Scientist: How does a nanobody grip a surface where greasy side chains lie among polar and acidic ones, spread over helices and loops? The target is a bacterial FeS assembly SUF system protein.

Target: MEPLRRRFPLGAATGEGGEVAPTPAAPPHPGGGPPGTCAPACEPLRQRVIAALHTVHDPELPADLVELGLVYRLDVEAGGQVAIAMTLTAPGCPVAQTFPGEVEQTVRQVAGVTEAKVTLVWDPPWGPDRMSQVARLQVGML

Starting nanobody: QVQLVESGGGLVQAGGSLRLSCAASGSISSFKVLGWYRQAPGKQRELVAAINRKGGIAYADSVKGRFTLSRDNAKNTVYLQMNSLKPEDTAVYYCNVIQGGHYWGQGTQVTVSS

Modelled complex:
């Protein structure tokens, strides 16, 4: 496994993101899943979607995208519509054109999902501080 | 499919000890990460302890020094030794492995009375 230091340069330039609401520097999502909207009736569907997202790995890091902290928002509606805001480890990542479609396809296969839309967001920029302890174990930082 | 069966839960007085076991249907030496999570009523499931193939271990801060994760590859079993138990440790404990995704056992109840 390559060391993560090449993917997360210290002192990286601060993101020049748009005027979205500030996202607090959140810890990784060890069991609660990404923030977002879900009426109580769709919570079982939301949990199935989160389980499916745990099967999707970053193409370069040996950890799933939820444990890496790449999913910034997960919205689930009563009709089975799922909206995901996610990022990648770097803005120039070569998979930016294809990876969102892979995530959408995985989520569409979940029972009860009628639509899935993945939007890439770059603000706030991702950093290693968003990784869970489990992600750190998966990538060999521990 | 990986199947996981937890055992060793029960009722114990504060300050007591329990040892949880998780038997896996496959070879545990092949899993990327294996360990334990817990979920108390009204709370989200949280990591308790996990170990990777290389022996790297993570513990939740609330259990460090009291809980010990171990494995026996020959028996395909993961253990959680829980010492100095507190009422706050009351939860359903779930065995977990990661291989292409998370796999979960059915859970075992641990209740610590004061």
């Amino acid at each position: 496994m390559e060391p993560l230091r090449r993917r997360f340069p210290l002192g990286a330039a601060t993101g020049e993101g748009g005027e979205v609401a500030p996202t607090p520097a959140a810890p990784p999502h060890p069991g609660g899943g990404p923030p977002g909207t879900c009426a109580p009736a769709c919570e079982p569907l939301r949990q199935r979607v989160i389980a499916a997202l745990h099967t999707v790995h970053d193409p370069e890091l040996p950890a799933d995208l939820v444990e890496l902290g790449l999913v910034y928002r997960l919205d689930v509606e009563a009709g089975g519509q799922v909206a995901i805001a996610m990022t990648l480890t770097a803005p120039g990542c070569p998979v930016a054109q294809t990876f969102p479609g892979e995530v959408e396809q995985t989520v569409r296969q979940v029972a009860g999902v009628t639509e899935a839309k993945v939007t890439l967001v770059w603000d706030p920029p991702w950093g290693p501080d968003r990784m869970s302890q489990v992600a750190r174990l998966q990538v060999g930082m521990l | 499919q990986v199947q996981l069966v937890e055992s060793g839960g029960g009722l114990v007085q504060a300050g007591g000890s329990l040892r949880l076991s998780c038997a896996a249907s496959g070879s545990i030496s092949s899993f990327k990460v294996l360990g334990w999570y817990r979920q108390a009523p009204g709370k989200q499931r949280e990591l308790v302890a996990a170990i990777n193939r290389k022996g790297g271990i993570a513990y939740a801060d609330s259990v460090k020094g009291r809980f010990t994760l171990s494995r026996d590859n020959a028996k395909n079993t993961v253990y959680l030794q829980m010492n100095s138990l507190k009422p706050e440790d009351t939860a359903v404990y779930y065995c977990n492995v990661i291989q292409g995704g998370h796999y979960w056992g059915q859970g075992t109840q641990v209740t610590v009375s004061s």

Colleague: It has to cover nonpolar surface without stranding polar groups. Every structure here is computed, and every verdict on binding is inferred from those models, never measured. Numbering runs sequentially along each chain, not by an antibody scheme.

Scientist: Take Tyr59Ser, in the binder's CDR2 loop. The tyrosine only grazes target Gln133.

Colleague: Predicted binding is about the same, so the starting design stays. Serine also grazes Gln133, suggesting the ring adds little.

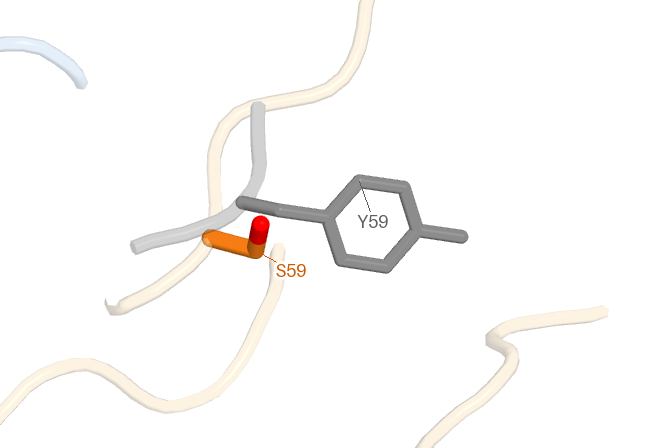
Tyr59Ser, with the old side chain gray and the new orange; target residues, blue elsewhere, are too distant to draw. In every panel, a dashed line is a polar contact in that particular model; the text counts only contacts that most of the models share.

Scientist: What about Gly56Tyr+Ala58Lys in CDR2? Glycine brushes target Leu137 and Leu142, while alanine rests against Gln133 and Leu137.

Colleague: The calculation strongly disfavors the pair and finds no reliable binding arrangement. Crowding is plausible, but either change could be responsible.

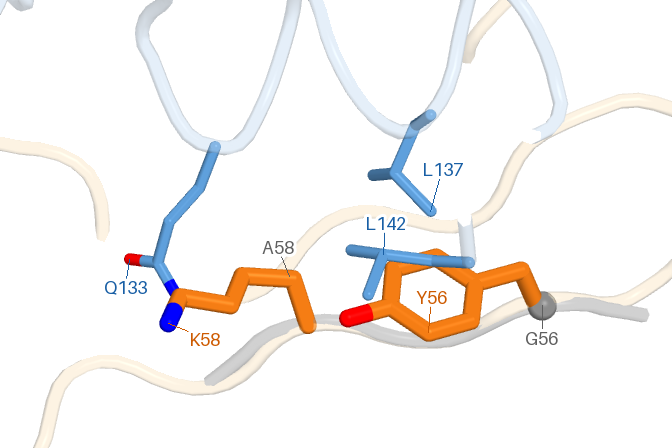
Gly56Tyr+Ala58Lys, overlaid on the earlier pose beside target Gln133, Leu137 and Leu142.

Scientist: And Ala58Tyr alone, replacing that same alanine?

Colleague: It comes out level and isn't kept. Tyrosine lies against target Gln133 but no longer Leu137, so a large side chain can apparently fit here.

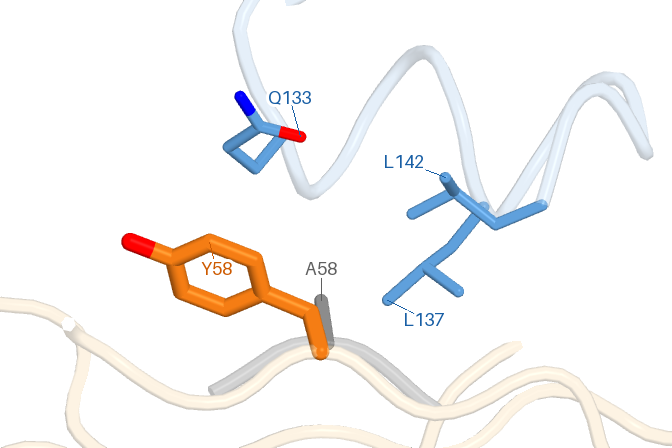
Ala58Tyr with target Gln133, Leu137 and Leu142.

Scientist: In CDR3, His102 has no steady target contact. What does His102Glu do?

Colleague: It gives a poorer predicted binder, with no dependable placement. Target Asp64 and Glu67 are nearby and may repel the added negative charge.

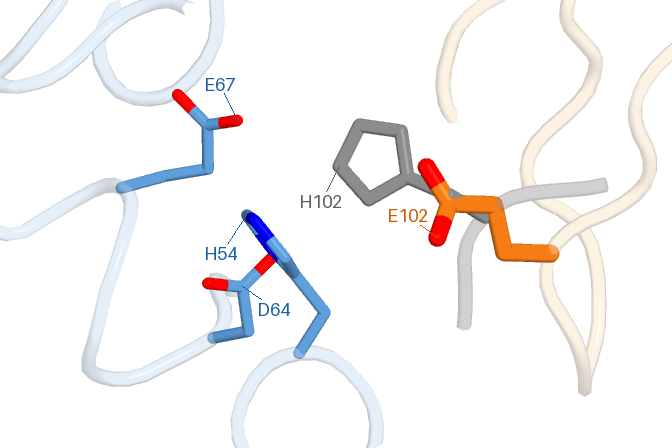
His102Glu, overlaid on the earlier pose near target His54, Asp64 and Glu67.

Scientist: How about Gly56Arg+Gly101Lys? The first glycine skims target Leu137 and Leu142; the second, in CDR3, lacks a regular partner.

Colleague: This is disfavored by the calculation. The binder's position becomes uncertain, so contacts can't explain why.

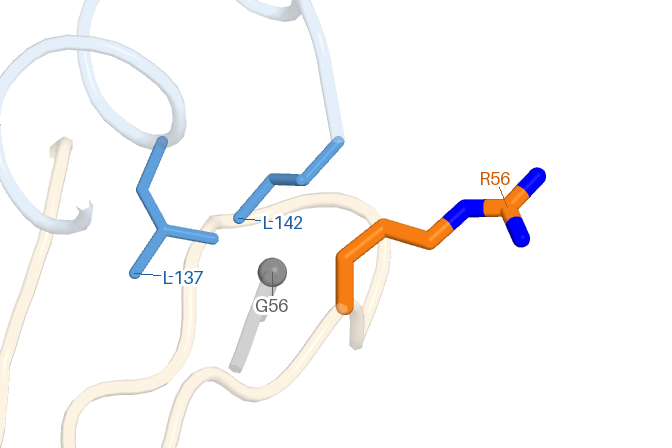
Gly56Arg with target Leu137 and Leu142.

Scientist: Asn52, in CDR2, sits against target Leu137. What happens with Asn52Gly?

Colleague: The prediction hardly moves, and asparagine stays. Glycine only brushes Leu137, so that packing seems dispensable in this design.

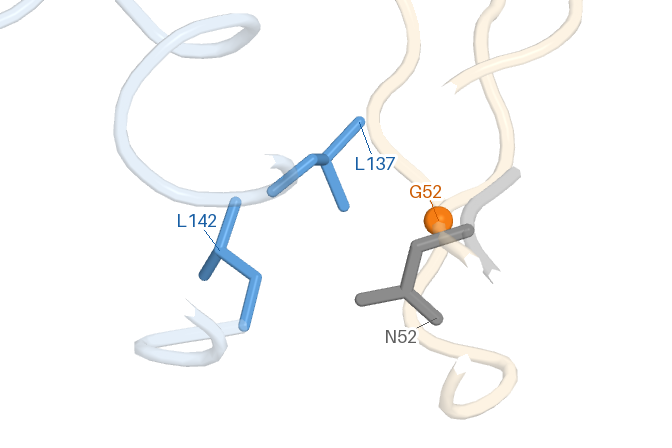
Asn52Gly with target Leu137 and Leu142.

Scientist: Consider Tyr59Thr+Gly100Arg. The tyrosine grazes target Gln133, and this CDR3 glycine touches nothing consistently.

Colleague: That is a better predicted binder and becomes the best design so far. Threonine still only grazes Gln133, while arginine meets target Thr55 and makes a backbone hydrogen bond with His57. This foothold is the likelier cause, though neither change is tried alone.

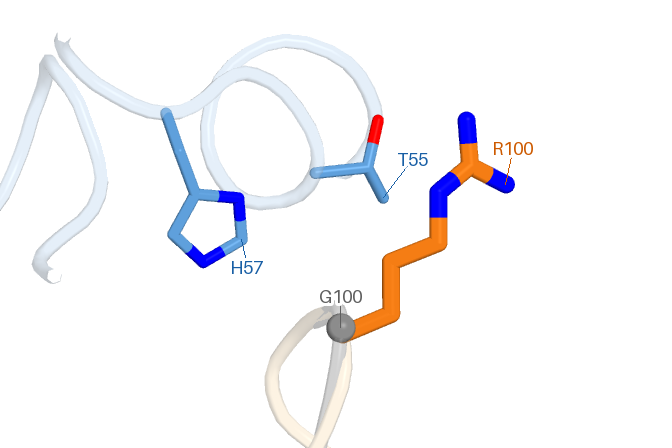
Gly100Arg with target Thr55 and His57.

Scientist: From there, Ala58Gln+His102Leu? Alanine contacts target Gln133 and Leu137; the histidine now leans on target His54 and hydrogen-bonds to Glu67.

Colleague: It is a far poorer predicted binder, without a convincing fit. Leucine's side chain cannot make that hydrogen bond, which may matter, but the glutamine could contribute too.

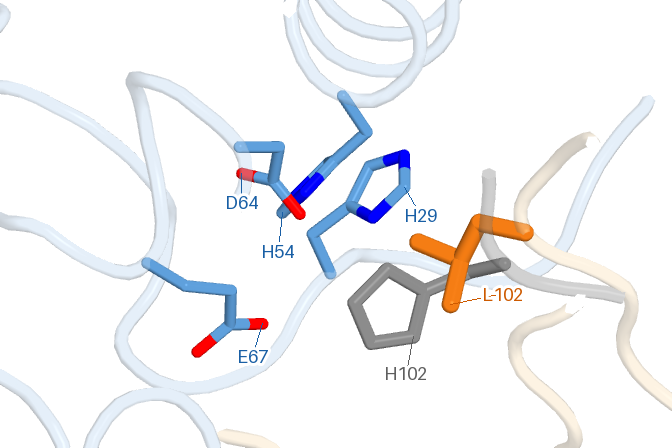
His102Leu, overlaid on the earlier pose near target His29, His54, Asp64 and Glu67.

Scientist: And Gly56Tyr+His102Gln, replacing that histidine and the glycine beside target Leu137 and Leu142?

Colleague: The calculation heavily disfavors it and cannot place the binder confidently. Tyrosine might crowd the leucines, or glutamine might substitute badly for histidine; this trial can't separate them.

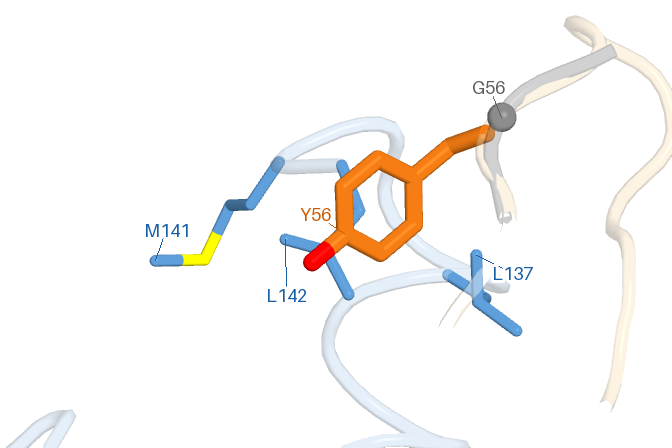
Gly56Tyr, overlaid on the earlier pose beside target Leu137, Met141 and Leu142.

Scientist: What of Lys32Ile+His102Arg? The CDR1 lysine hydrogen-bonds to target His57, and the histidine engages His54 and Glu67.

Colleague: The prediction is a tie, so neither is kept. Isoleucine settles against target Gln138, and arginine forms a salt bridge with Glu67. Binder Asn52 gains a hydrogen bond to target Leu142's backbone, while binder Arg100 loses its bond to His57. Gains and losses may cancel.

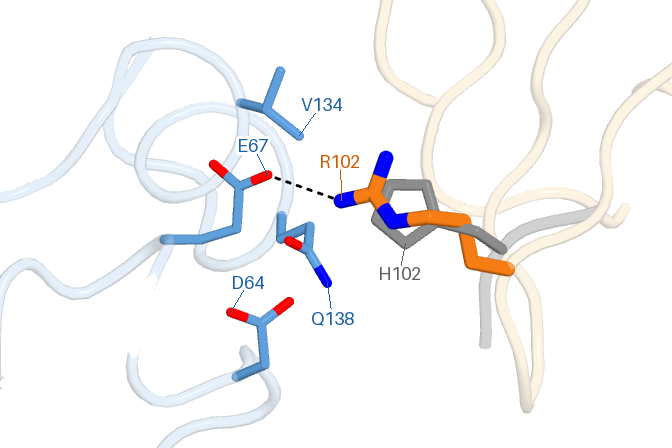
His102Arg, with the old binder overlaid on the new pose, near target Asp64, Glu67, Val134 and Gln138.

Scientist: Binder Gly101 scarcely reaches target His54 and Thr55. How does Gly101Phe fare?

Colleague: It is favored by the calculation and carried forward. The binder shifts, and phenylalanine nestles among target Glu19, Val20, Ala21, Pro22, Thr55 and His57, with a backbone hydrogen bond to Glu19. Binder Gln99 and Arg100 also reach Glu19, and binder Asn52 hydrogen-bonds to target Leu142's backbone. The broad ring probably buries surface that glycine leaves uncovered, bridging two stretches of the target.

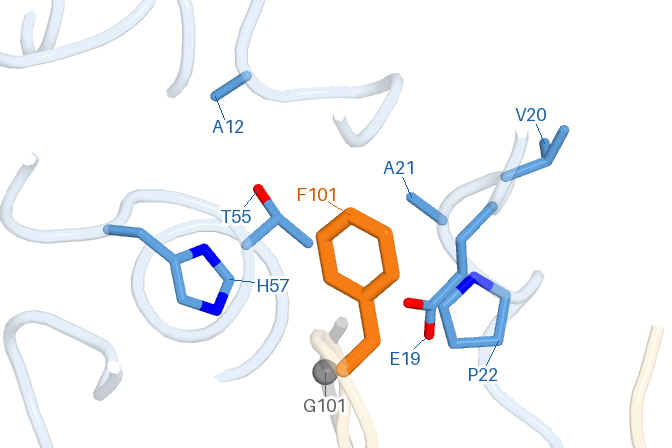
Gly101Phe, with the old binder overlaid on the new pose, among target Glu19, Val20, Ala21, Pro22, Thr55 and His57.

Scientist: What about Ala50Thr+Gly56Val in CDR2? Both old residues lightly touch target Leu137, and the glycine also Leu142.

Colleague: The result is a much poorer predicted binder with no trustworthy placement. Both replacements branch close to the backbone, and either might be hard to accommodate.

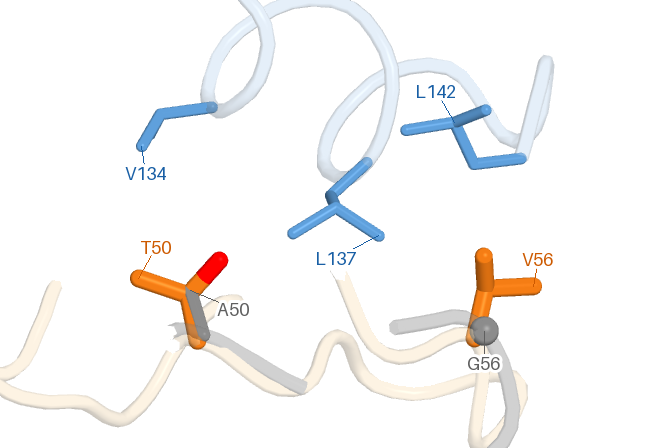
Ala50Thr+Gly56Val, overlaid on the earlier pose beside target Val134, Leu137 and Leu142.

Scientist: In CDR1, Val33 presses against target Leu137 and Gln138. And Val33Asn?

Colleague: That change alone is sharply disfavored by the calculation, and no reliable complex emerges. Valine likely supplies a nonpolar fit against this helix, where an amide would shed water without adequate hydrogen bonds in return.

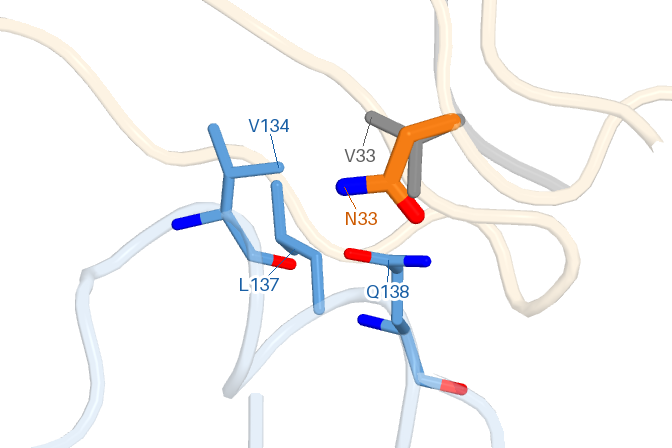
Val33Asn, overlaid on the earlier pose beside target Val134, Leu137 and Gln138.

Scientist: How about Ala58Tyr+Gln99Arg? Alanine lies against target Gln133 and Leu137, and the CDR3 glutamine against Glu19.

Colleague: Together they make a better predicted binder, now the best design so far. Tyrosine contacts Gln133, while arginine keeps the Glu19 contact and adds a salt bridge. In the binder's framework, Tyr94 and Trp104 pick up target Pro27 and Ala26, respectively. Ala58Tyr was neutral alone, which points toward the charge pairing, though that was in an earlier design.

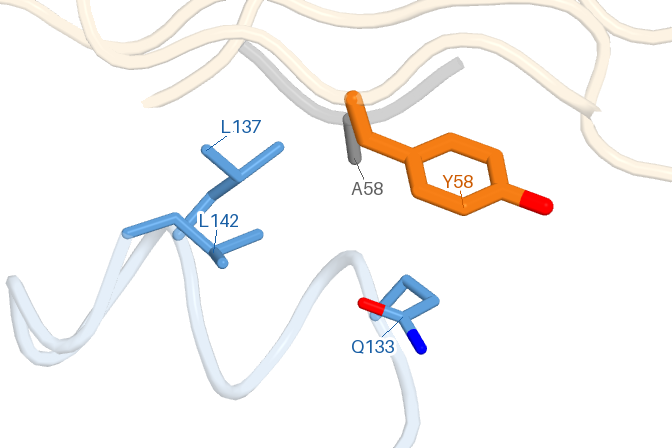
Ala58Tyr with target Gln133, Leu137 and Leu142.

Scientist: And Lys54Arg+Ile57Met in CDR2? The lysine has no lasting contact, and isoleucine skims target Leu137.

Colleague: Predicted binding is essentially unchanged, so they aren't adopted. Arginine hydrogen-bonds to the backbone of target Gly140 and Leu142, methionine still skims Leu137, and binder Trp104 loses target Pro27. The new bonds may merely replace bonds to water.

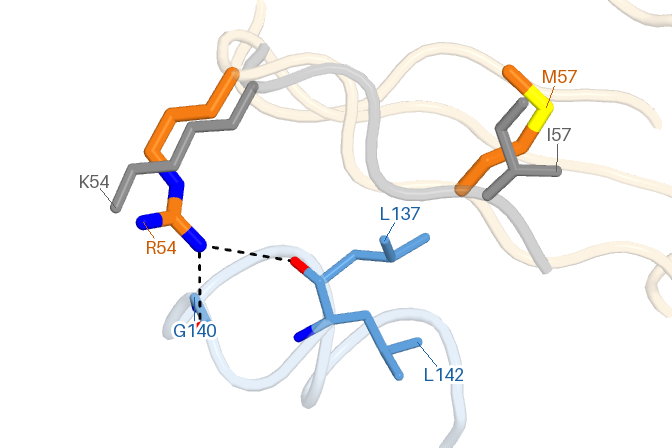
Lys54Arg+Ile57Met with target Leu137, Gly140 and Leu142.

Scientist: What does Lys32Tyr+Gly56Pro do? The lysine now just brushes target Pro62 and Gln138, and the glycine Leu137 and Leu142.

Colleague: The calculation disfavors it. Tyrosine grazes Gln138 and proline the same leucines, but binder Val33, Ile98 and His102 lose their packing against target Leu137, Gln138 and His54, respectively. Proline may distort its loop, though the tyrosine could also be responsible.

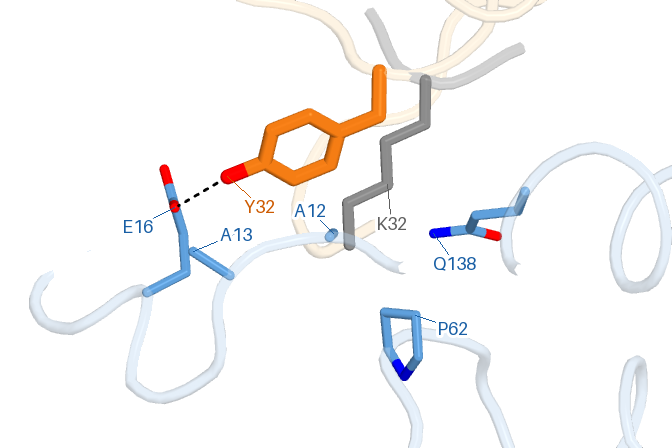
Lys32Tyr with target Ala12, Ala13, Glu16, Pro62 and Gln138.

Scientist: What about Arg100Gly+Phe101Gly? Arginine has packing and backbone hydrogen bonds with target Glu19 and His57; phenylalanine touches Glu19 through Pro22, Thr55 and His57.

Colleague: That yields a far poorer predicted binder. Both glycines graze target His54, with Gly100 also brushing target Thr55 and His57. The binder shifts and its framework contacts rearrange, Tyr37 gaining target Pro30 while binder Arg45 loses its hydrogen bond to target Pro27. Lost packing and a floppier CDR3 probably explain the drop, consistent with the earlier gain from Gly101Phe.

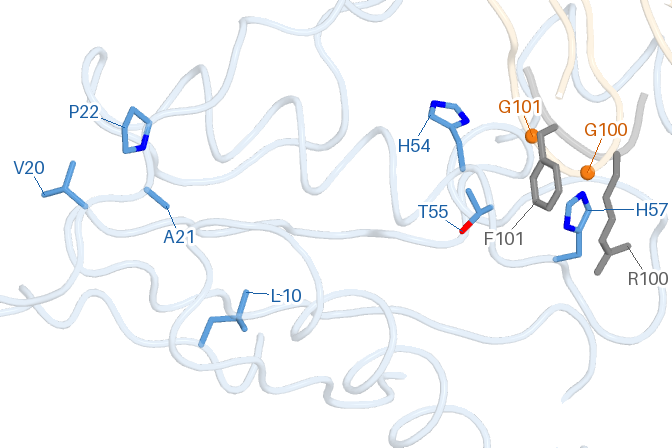
Arg100Gly+Phe101Gly with target Val20, Ala21, Pro22, His54, Thr55 and His57.

Scientist: Which design is best overall?

Colleague: The one carrying Ala58Tyr+Tyr59Thr+Gln99Arg+Gly100Arg+Gly101Phe. It is a far better predicted binder than the start, with a confidently modelled interface.

Its sequence: QVQLVESGGGLVQAGGSLRLSCAASGSISSFKVLGWYRQAPGKQRELVAAINRKGGIYTADSVKGRFTLSRDNAKNTVYLQMNSLKPEDTAVYYCNVIRRFHYWGQGTQVTVSS

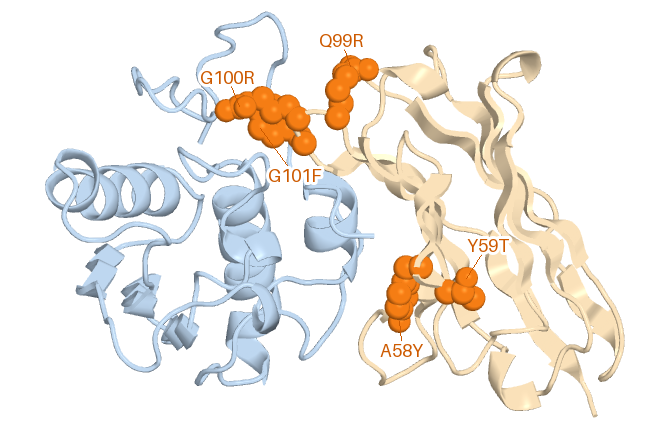
The whole final complex, target pale blue and binder pale orange, with side chains that differ from the start as orange spheres.

Scientist: So what does this target want from a binder?

Colleague: The predictions favor a CDR3 that combines packing with complementary charge. That means an aromatic ring at 101 between the target's Glu19 to Pro22 loop and Thr55 and His57, plus arginines at 99 and 100 beside Glu19, though neither arginine is tested alone. Binder position 102 suits a partner for target Glu67: histidine, or apparently arginine.

Along the target helix from Gln133 to Gln138, they favor nonpolar Val33 on the binder, accompanied in the model by its Leu47 and Ile98. The binder's framework, including Arg45, Tyr94 and Trp104, also meets the loop around target Pro27. Binder positions 52 and 59 look more forgiving, and 58 accepts tyrosine.

The predictions argue against asparagine at 33, an acid at 102, and stripping 100 and 101 back to glycine. Keeping binder Gly56 also looks prudent: every variant replacing it is a poorer predicted binder, although each carries a second change.